# Fitting a minibinder to a peptidase C51 domain

How can a helical binder cover a patch of protein where greasy side chains lie among charged and polar ones? Burying hydrocarbon is favorable, but burying a charge without a partner is costly. The target posing this problem is a peptidase C51 domain-containing protein from Sphingobacteriaceae.

Target sequence: MKRYASSGVRERIVYIAVHEIGVREATGHNDGKRVEEYLAYTGLGKGHAWCAAFASWCYGQAGLAAPRNAWSPALFPMARRYTAQQIRQGTVRQADLFAIYSSSLQRINHVGMVLKKEGNWIVTVEGNVDNRVLCKRRPLATIYAFSNWLD

Starting binder, 81 residues: QNNSSAYALRFVKRQPAVRRALEKVKRGEKLTSEERFSLLVAIAFVAEDGGEKAKELREALKKRASVEELGKILLEILEEQ

Computed backbone of the complex, before any changes:
């Protein structure tokens, strides 16, 4: 029973995120009406990186209070991270978040949302990639961490 | 690019859950949660990788069309092979 209810909210979050595909910046400077709505949800105005704000906004639209932060590392607290074993066992689920690490910034600097795991790949929906919300496929090996805010 | 687009459309078309969902959309039948999810993932994949053929699908997503409406558009795209 609880798993079904959890799956229901995960479907809502993914539904919300996919419907944002095609949203893009107005000028290429982290701006535009919808982009600014994502940022405003996290307490920021235009001109800030918005991948974490987008993920936060999607969760908020589904009725969740957390995560709510435009700072990408904040979406991956250690208590919410999947272990390497959990990832190998395929326990990562739709609506979970993934992180990309930047060695030059020495931190997580990008957040996206998992739509589906396909073997050694994930299908994603992401904000602030090529100045827009888009879907892509990423090799599992390129993912630094996954976080679970729903269980 | 053309190679990538053709692959994306063919791959989606071959997924049994997507085919089942699209057949039900065609008949106006209600989708199960699993069918809705499978179709939504296929829609997302085609919206990004389907190139010019997916233009109407991307516009419908922006207008927040239902999964059923998006499914009808996806059917049109796949039948243009």
């Amino acid at each position: 029973m609880k798993r079904y209810a959890s799956s229901g909210v995960r479907e809502r979050i993914v539904y919300i995120a996919v419907h944002e595909i095609g949203v893009r910046e107005a000028t290429g400077h982290n701006d535009g009406k919808r982009v600014e709505e994502y940022l405003a949800y996290t307490g920021l105005g235009k001109g800030h990186a918005w991948c974490a704000a987008f993920a936060s906004w999607c969760y908020g639209q589904a009725g969740l209070a957390a995560p709510r932060n435009a700072w990408s590392p904040a979406l991956f607290p250690m208590a919410r991270r999947y272990t390497a074993q959990q990832i190998r066992q395929g326990t990562v689920r739709q609506a979970d978040l993934f992180a990309i690490y930047s060695s030059s910034l020495q931190r997580i600097n990008h957040v996206g949302m998992v739509l589906k795991k396909e073997g050694n790949w994930i299908v994603t929906v992401e904000g602030n990639v090529d100045n827009r919300v888009l879907c892509k496929r990423r090799p599992l090996a390129t993912i630094y961490a996954f976080s679970n805010w729903l269980d | 690019q053309n190679n990538s687009s053709a692959y994306a459309l063919r791959f989606v078309k071959r997924q049994p859950a997507v085919r089942r969902a699209l057949e039900k959309v065609k008949r106006g039948e209600k989708l199960t949660s699993e069918e809705r999810f499978s179709l939504l993932v296929a829609i997302a994949f085609v919206a990004e990788d389907g190139g010019e053929k997916a233009k109407e699908l991307r516009e419908a997503l922006k207008k927040r069309a239902s999964v059923e409406e998006l499914g009808k558009i996806l059917l049109e795209i796949l039948e243009e092979q």

All structures and outcomes here are model predictions, untested by experiment. Each variant makes one swap in the template, the best binder so far.

## 1. Q15N

Is Q15N predicted to harm or help the complex? Neither, and the template stays. The binder's Q15 sits in a loop with no consistent target contact. The shorter asparagine variant cannot be placed reliably on the target, so contacts offer no further explanation.

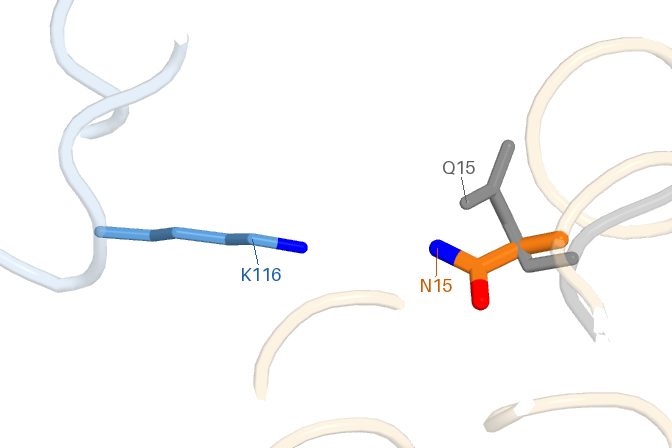
Q15N near target K116, with the old side chain gray, the new one orange and the target blue. In every panel, a dashed line is a polar contact in that particular model; some don't hold up in repeat predictions, and the text doesn't count them.

## 2. L40H

Is L40H bad news for predicted binding? Yes, and it is dropped. On binder helix 3, L40 rests against target V14, Y15 and V18. The histidine variant's position is uncertain, but a polar ring probably suits this hydrophobic surface poorly.

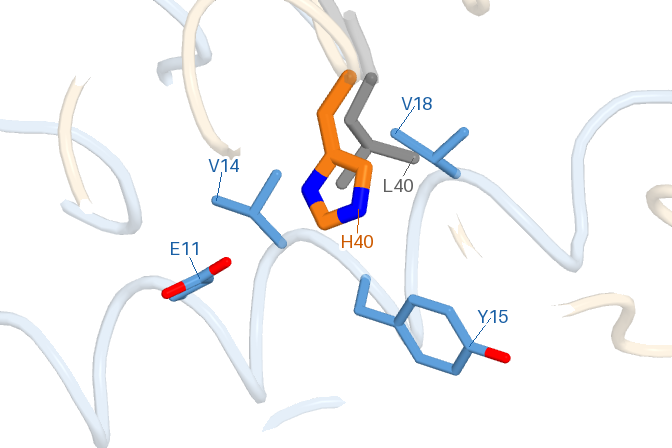
L40H with target E11, V14, Y15 and V18.

## 3. F37L

Does F37L do anything to predicted binding? Yes, it strengthens it greatly, and this variant becomes the template. Both side chains touch target Q94 from helix 3. With leucine, binder R36 gains a salt bridge to target E11, and binder V41 reaches target V123. The smaller side chain may let the helix settle more snugly.

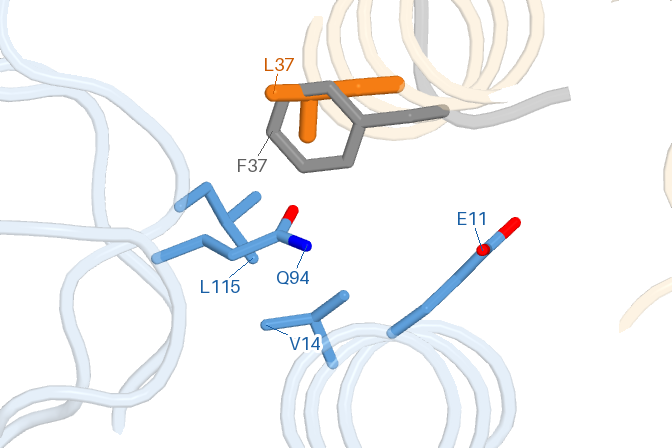
F37L with target E11, V14, Q94 and L115.

## 4. A44P

Is the binder expected to bind better with A44P? No, far worse, so alanine stays. Proline retains alanine's contacts with target V18 and C135 and adds I21. However, binder L40, V41 and E48 lose target V18, V123 and L134, respectively. Proline lacks the backbone NH that a helix needs, and probably distorts helix 3.

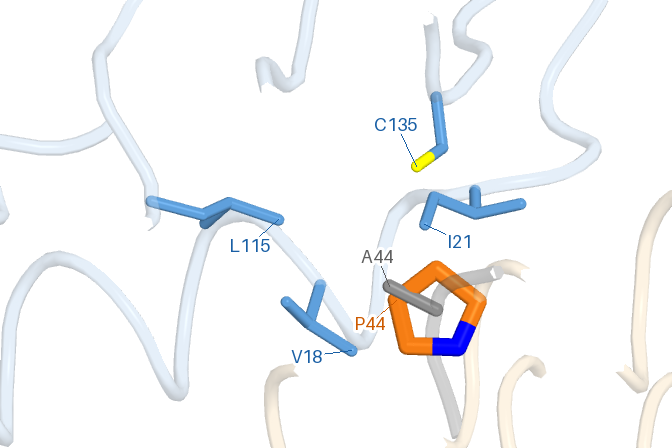
A44P with target V18, I21, L115 and C135.

## 5. L61P

How does L61P affect predicted binding strength? It decreases, and the swap is discarded. On helix 4, L61 lies against target V18 and H19. Proline gives up that packing for a backbone hydrogen bond to H19, which binder K62 now also touches. These gains apparently cannot replace leucine's hydrophobic bulk, and proline may also strain the helix.

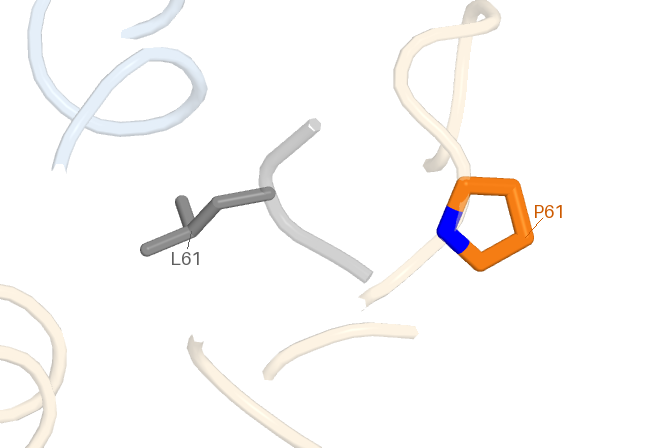
L61P, with the old binder laid onto the new pose and no target residue close enough to draw.

## 6. V41L

Does V41L make the modelled association less stable? Yes, much less, so valine remains. V41, on helix 3, nestles against target K116 and V123. With leucine, no dependable binding arrangement emerges, suggesting that the longer side chain does not fit.

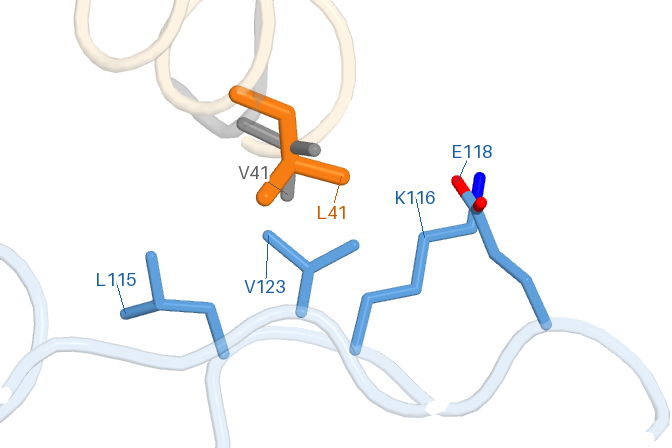
V41L with target L115, K116, E118 and V123.

## 7. E48Y

Is E48Y harmful or helpful to the predicted complex? Harmful, and the template is unchanged. From helix 3, E48 forms a salt bridge with target R132 and touches L134 and C135. Tyrosine keeps only L134. An uncharged ring seems a poor substitute for a carboxylate facing arginine.

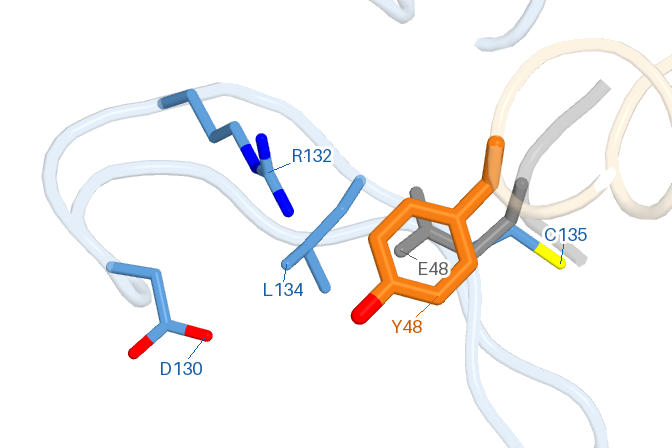
E48Y with target D130, R132, L134 and C135.

## 8. F45I

Should we expect F45I to be bad news for binding? No, the prediction improves greatly, and the swap is carried forward. On helix 3, phenylalanine leans on target R137, whereas isoleucine meets V123. Binder R36 adds packing against target E11, and binder E48 hydrogen-bonds to the backbone of target C135. The benefit may come from the whole helix seating differently.

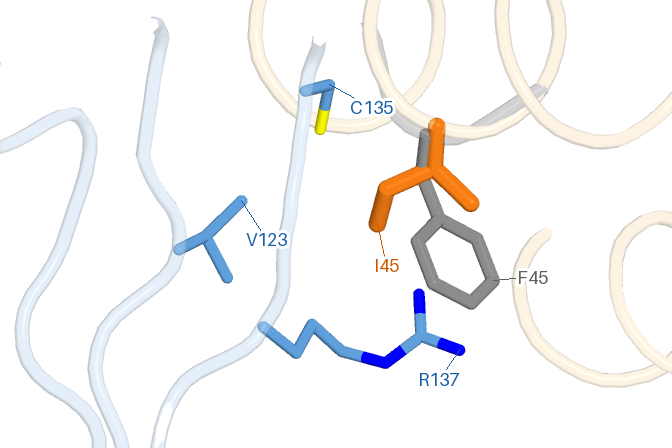
F45I with target V123, C135 and R137.

## 9. I45D

Does I45D change computed binding at all? Yes, it weakens it, so isoleucine stays. Aspartate trades target V123 for a salt bridge with R137. Binder F11 gains target R137, binder L40 shifts from target Y15 to V14, and binder R36 loses its packing against target E11. The new charge pair probably fails to repay the cost of stripping water from aspartate beside a hydrophobic patch.

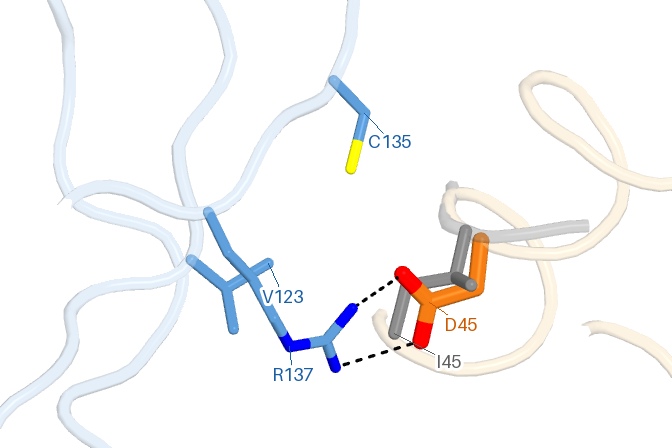
I45D with target V123, C135 and R137.

## 10. R20E

Does the binder bind better with R20E in the model? No, about the same, and arginine is retained. Neither side chain makes lasting target contact from helix 2, which plausibly explains why reversing the charge matters so little.

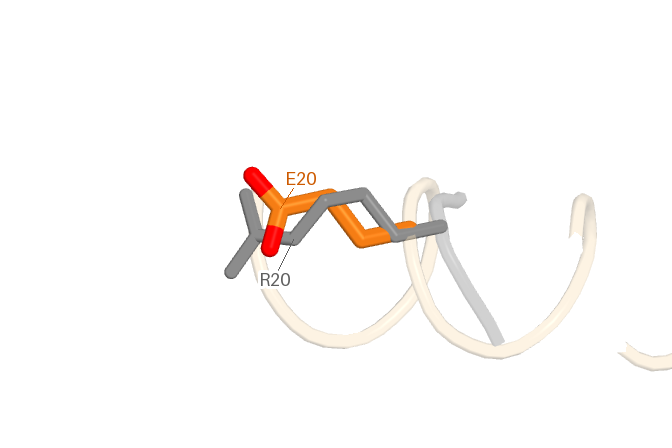
R20E, with no target residue close enough to draw.

## 11. A47L

What is the impact of A47L on expected binding strength? It increases, giving a new template. Alanine on helix 3 only grazes target I21, while leucine sits against it. Binder L61 and L70 gain target Y15, binder L40 moves from target Y15 and V18 to V14, and L61 also leaves V18. With so much rearranging, the I21 contact cannot take sole credit.

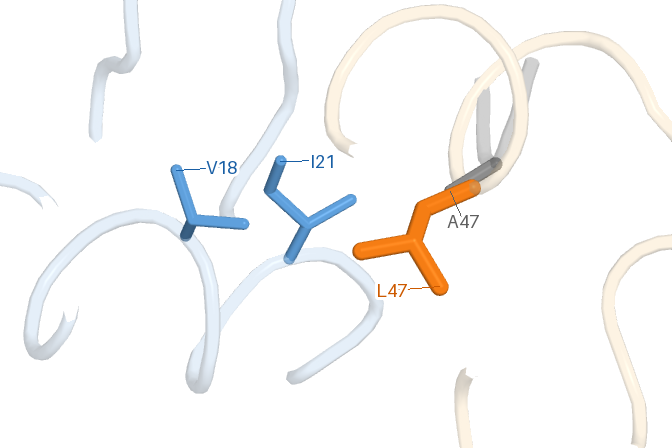
A47L with target V18 and I21.

## 12. L37F

Does L37F destabilize the predicted association? Yes, severely, so leucine is kept. The restored ring still touches target Q94 and adds L115, and binder L40 regains target Y15. Yet binder V41 loses target V123. As in variant 3, leucine does better, which suggests that the ring props helix 3 out of its best position.

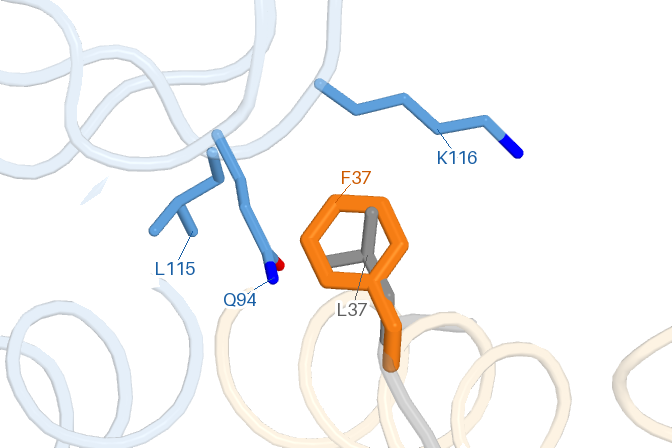
L37F with target Q94, L115 and K116.

## 13. L70E

Is L70E computed to harm or help the complex? It harms it and is set aside. L70, on helix 5, rests on target Y15. Glutamate keeps that contact and hydrogen-bonds to target Y15 and H19. Binder L40 and R58 gain contacts too, but binder V41 loses target V123 and binder L61 loses target Y15. The hydrogen bonds may not offset the cost of partly burying a charge.

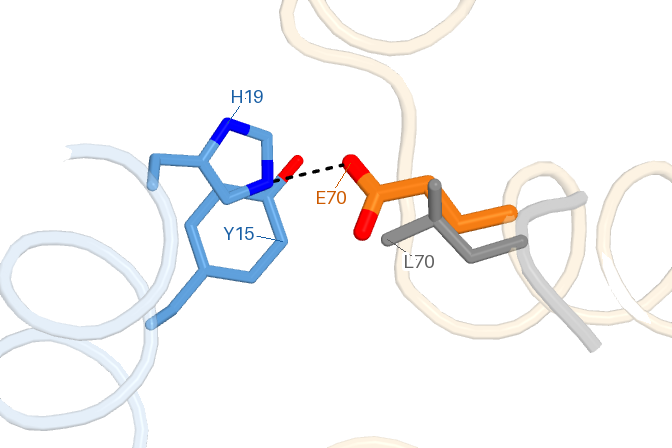
L70E with target Y15 and H19.

## 14. I45F

Is I45F bad news for modelled binding? No, neither good nor bad, and the template stands. Here isoleucine merely brushes target C135, while phenylalanine reaches V123, C135 and R137. Among other shifts, binder V41 loses target V123 and binder L70 loses target Y15, so gains and losses may cancel. Isoleucine's large advantage in variant 8 appears to depend on context, since the template now carries L47.

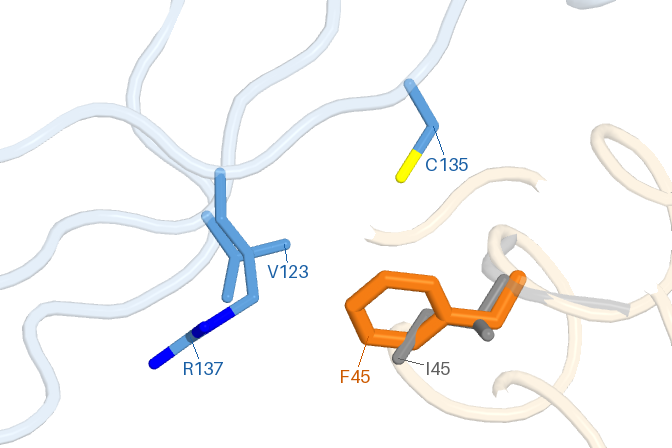
I45F with target V123, C135 and R137.

## 15. L40I

Does L40I do anything to predicted binding? Not really, so leucine remains. Isoleucine keeps the contact with target V14 and adds E11. Unlike histidine, it preserves leucine's size and hydrophobicity, which may be what this position needs.

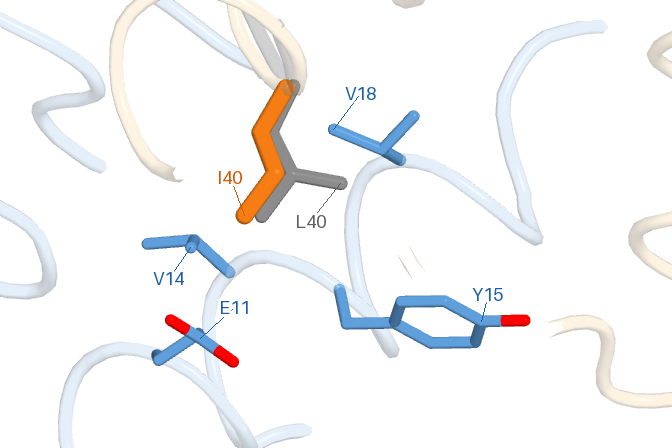
L40I with target E11, V14, Y15 and V18.

## 16. L47P

Is binding predicted to be better with L47P? No, about the same, and the swap is not adopted. Proline loses target I21, and binder E48 loses target L134 and C135. Meanwhile, binder R36 and E48 hydrogen-bond to the target backbone at A5 and G22, respectively, and binder L40 regains target Y15. These may compensate, though the contacts do not really explain why a helical proline is tolerated here.

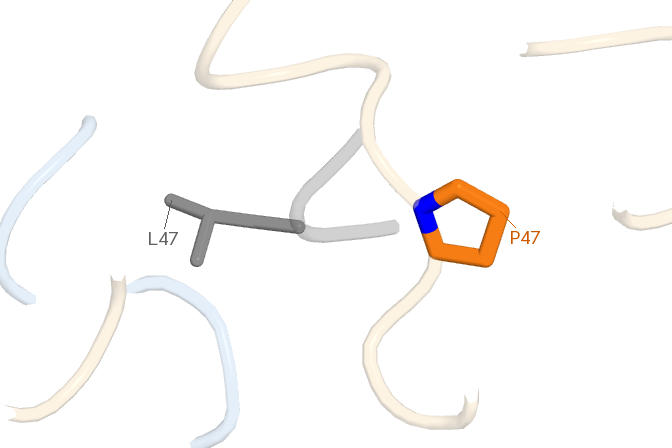
L47P, with the old binder laid onto the new pose and no target residue close enough to draw.

## What does this target want from a binder?

The best design is variant 11, carrying F37L+F45I+A47L. It is predicted to bind far better than the starting binder, with a confidently modelled interface.

Final sequence: QNNSSAYALRFVKRQPAVRRALEKVKRGEKLTSEERLSLLVAIAIVLEDGGEKAKELREALKKRASVEELGKILLEILEEQ

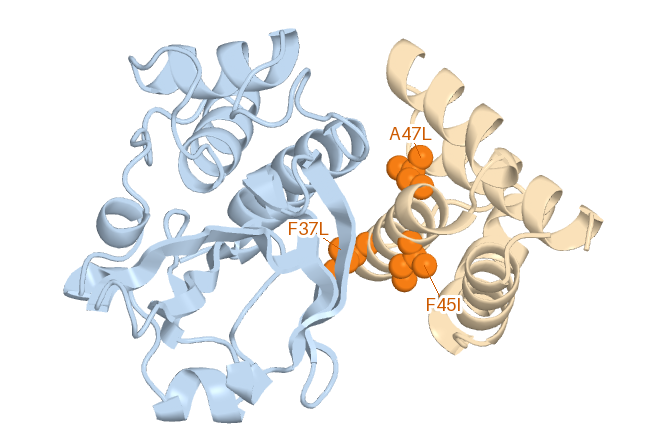
The whole final complex, with the target pale blue, the binder pale orange and the side chains that differ from the start as orange spheres.

The predictions favor compact hydrophobic side chains along binder helix 3: leucine at 37 against target Q94, leucine or isoleucine at 40 against V14, valine at 41 against K116 and V123, and alanine at 44 against V18 and C135. Position 45 does best with a hydrophobic residue, its preferred shape depending on context. Leucine at 47, facing target I21, beats alanine, although proline does about as well.

Salt bridges flank this core, from binder E48 to target R132 and from binder R36, never itself swapped, to target E11. Binder leucines at 61 and 70 cover target Y15, with L61 also meeting H19.

The predictions argue against extra bulk at binder positions 37 and 41, histidine at 40, proline at 44 or 61, acids at 45 or 70, and trading E48 for tyrosine. They favor a good overall fit over simply adding contacts.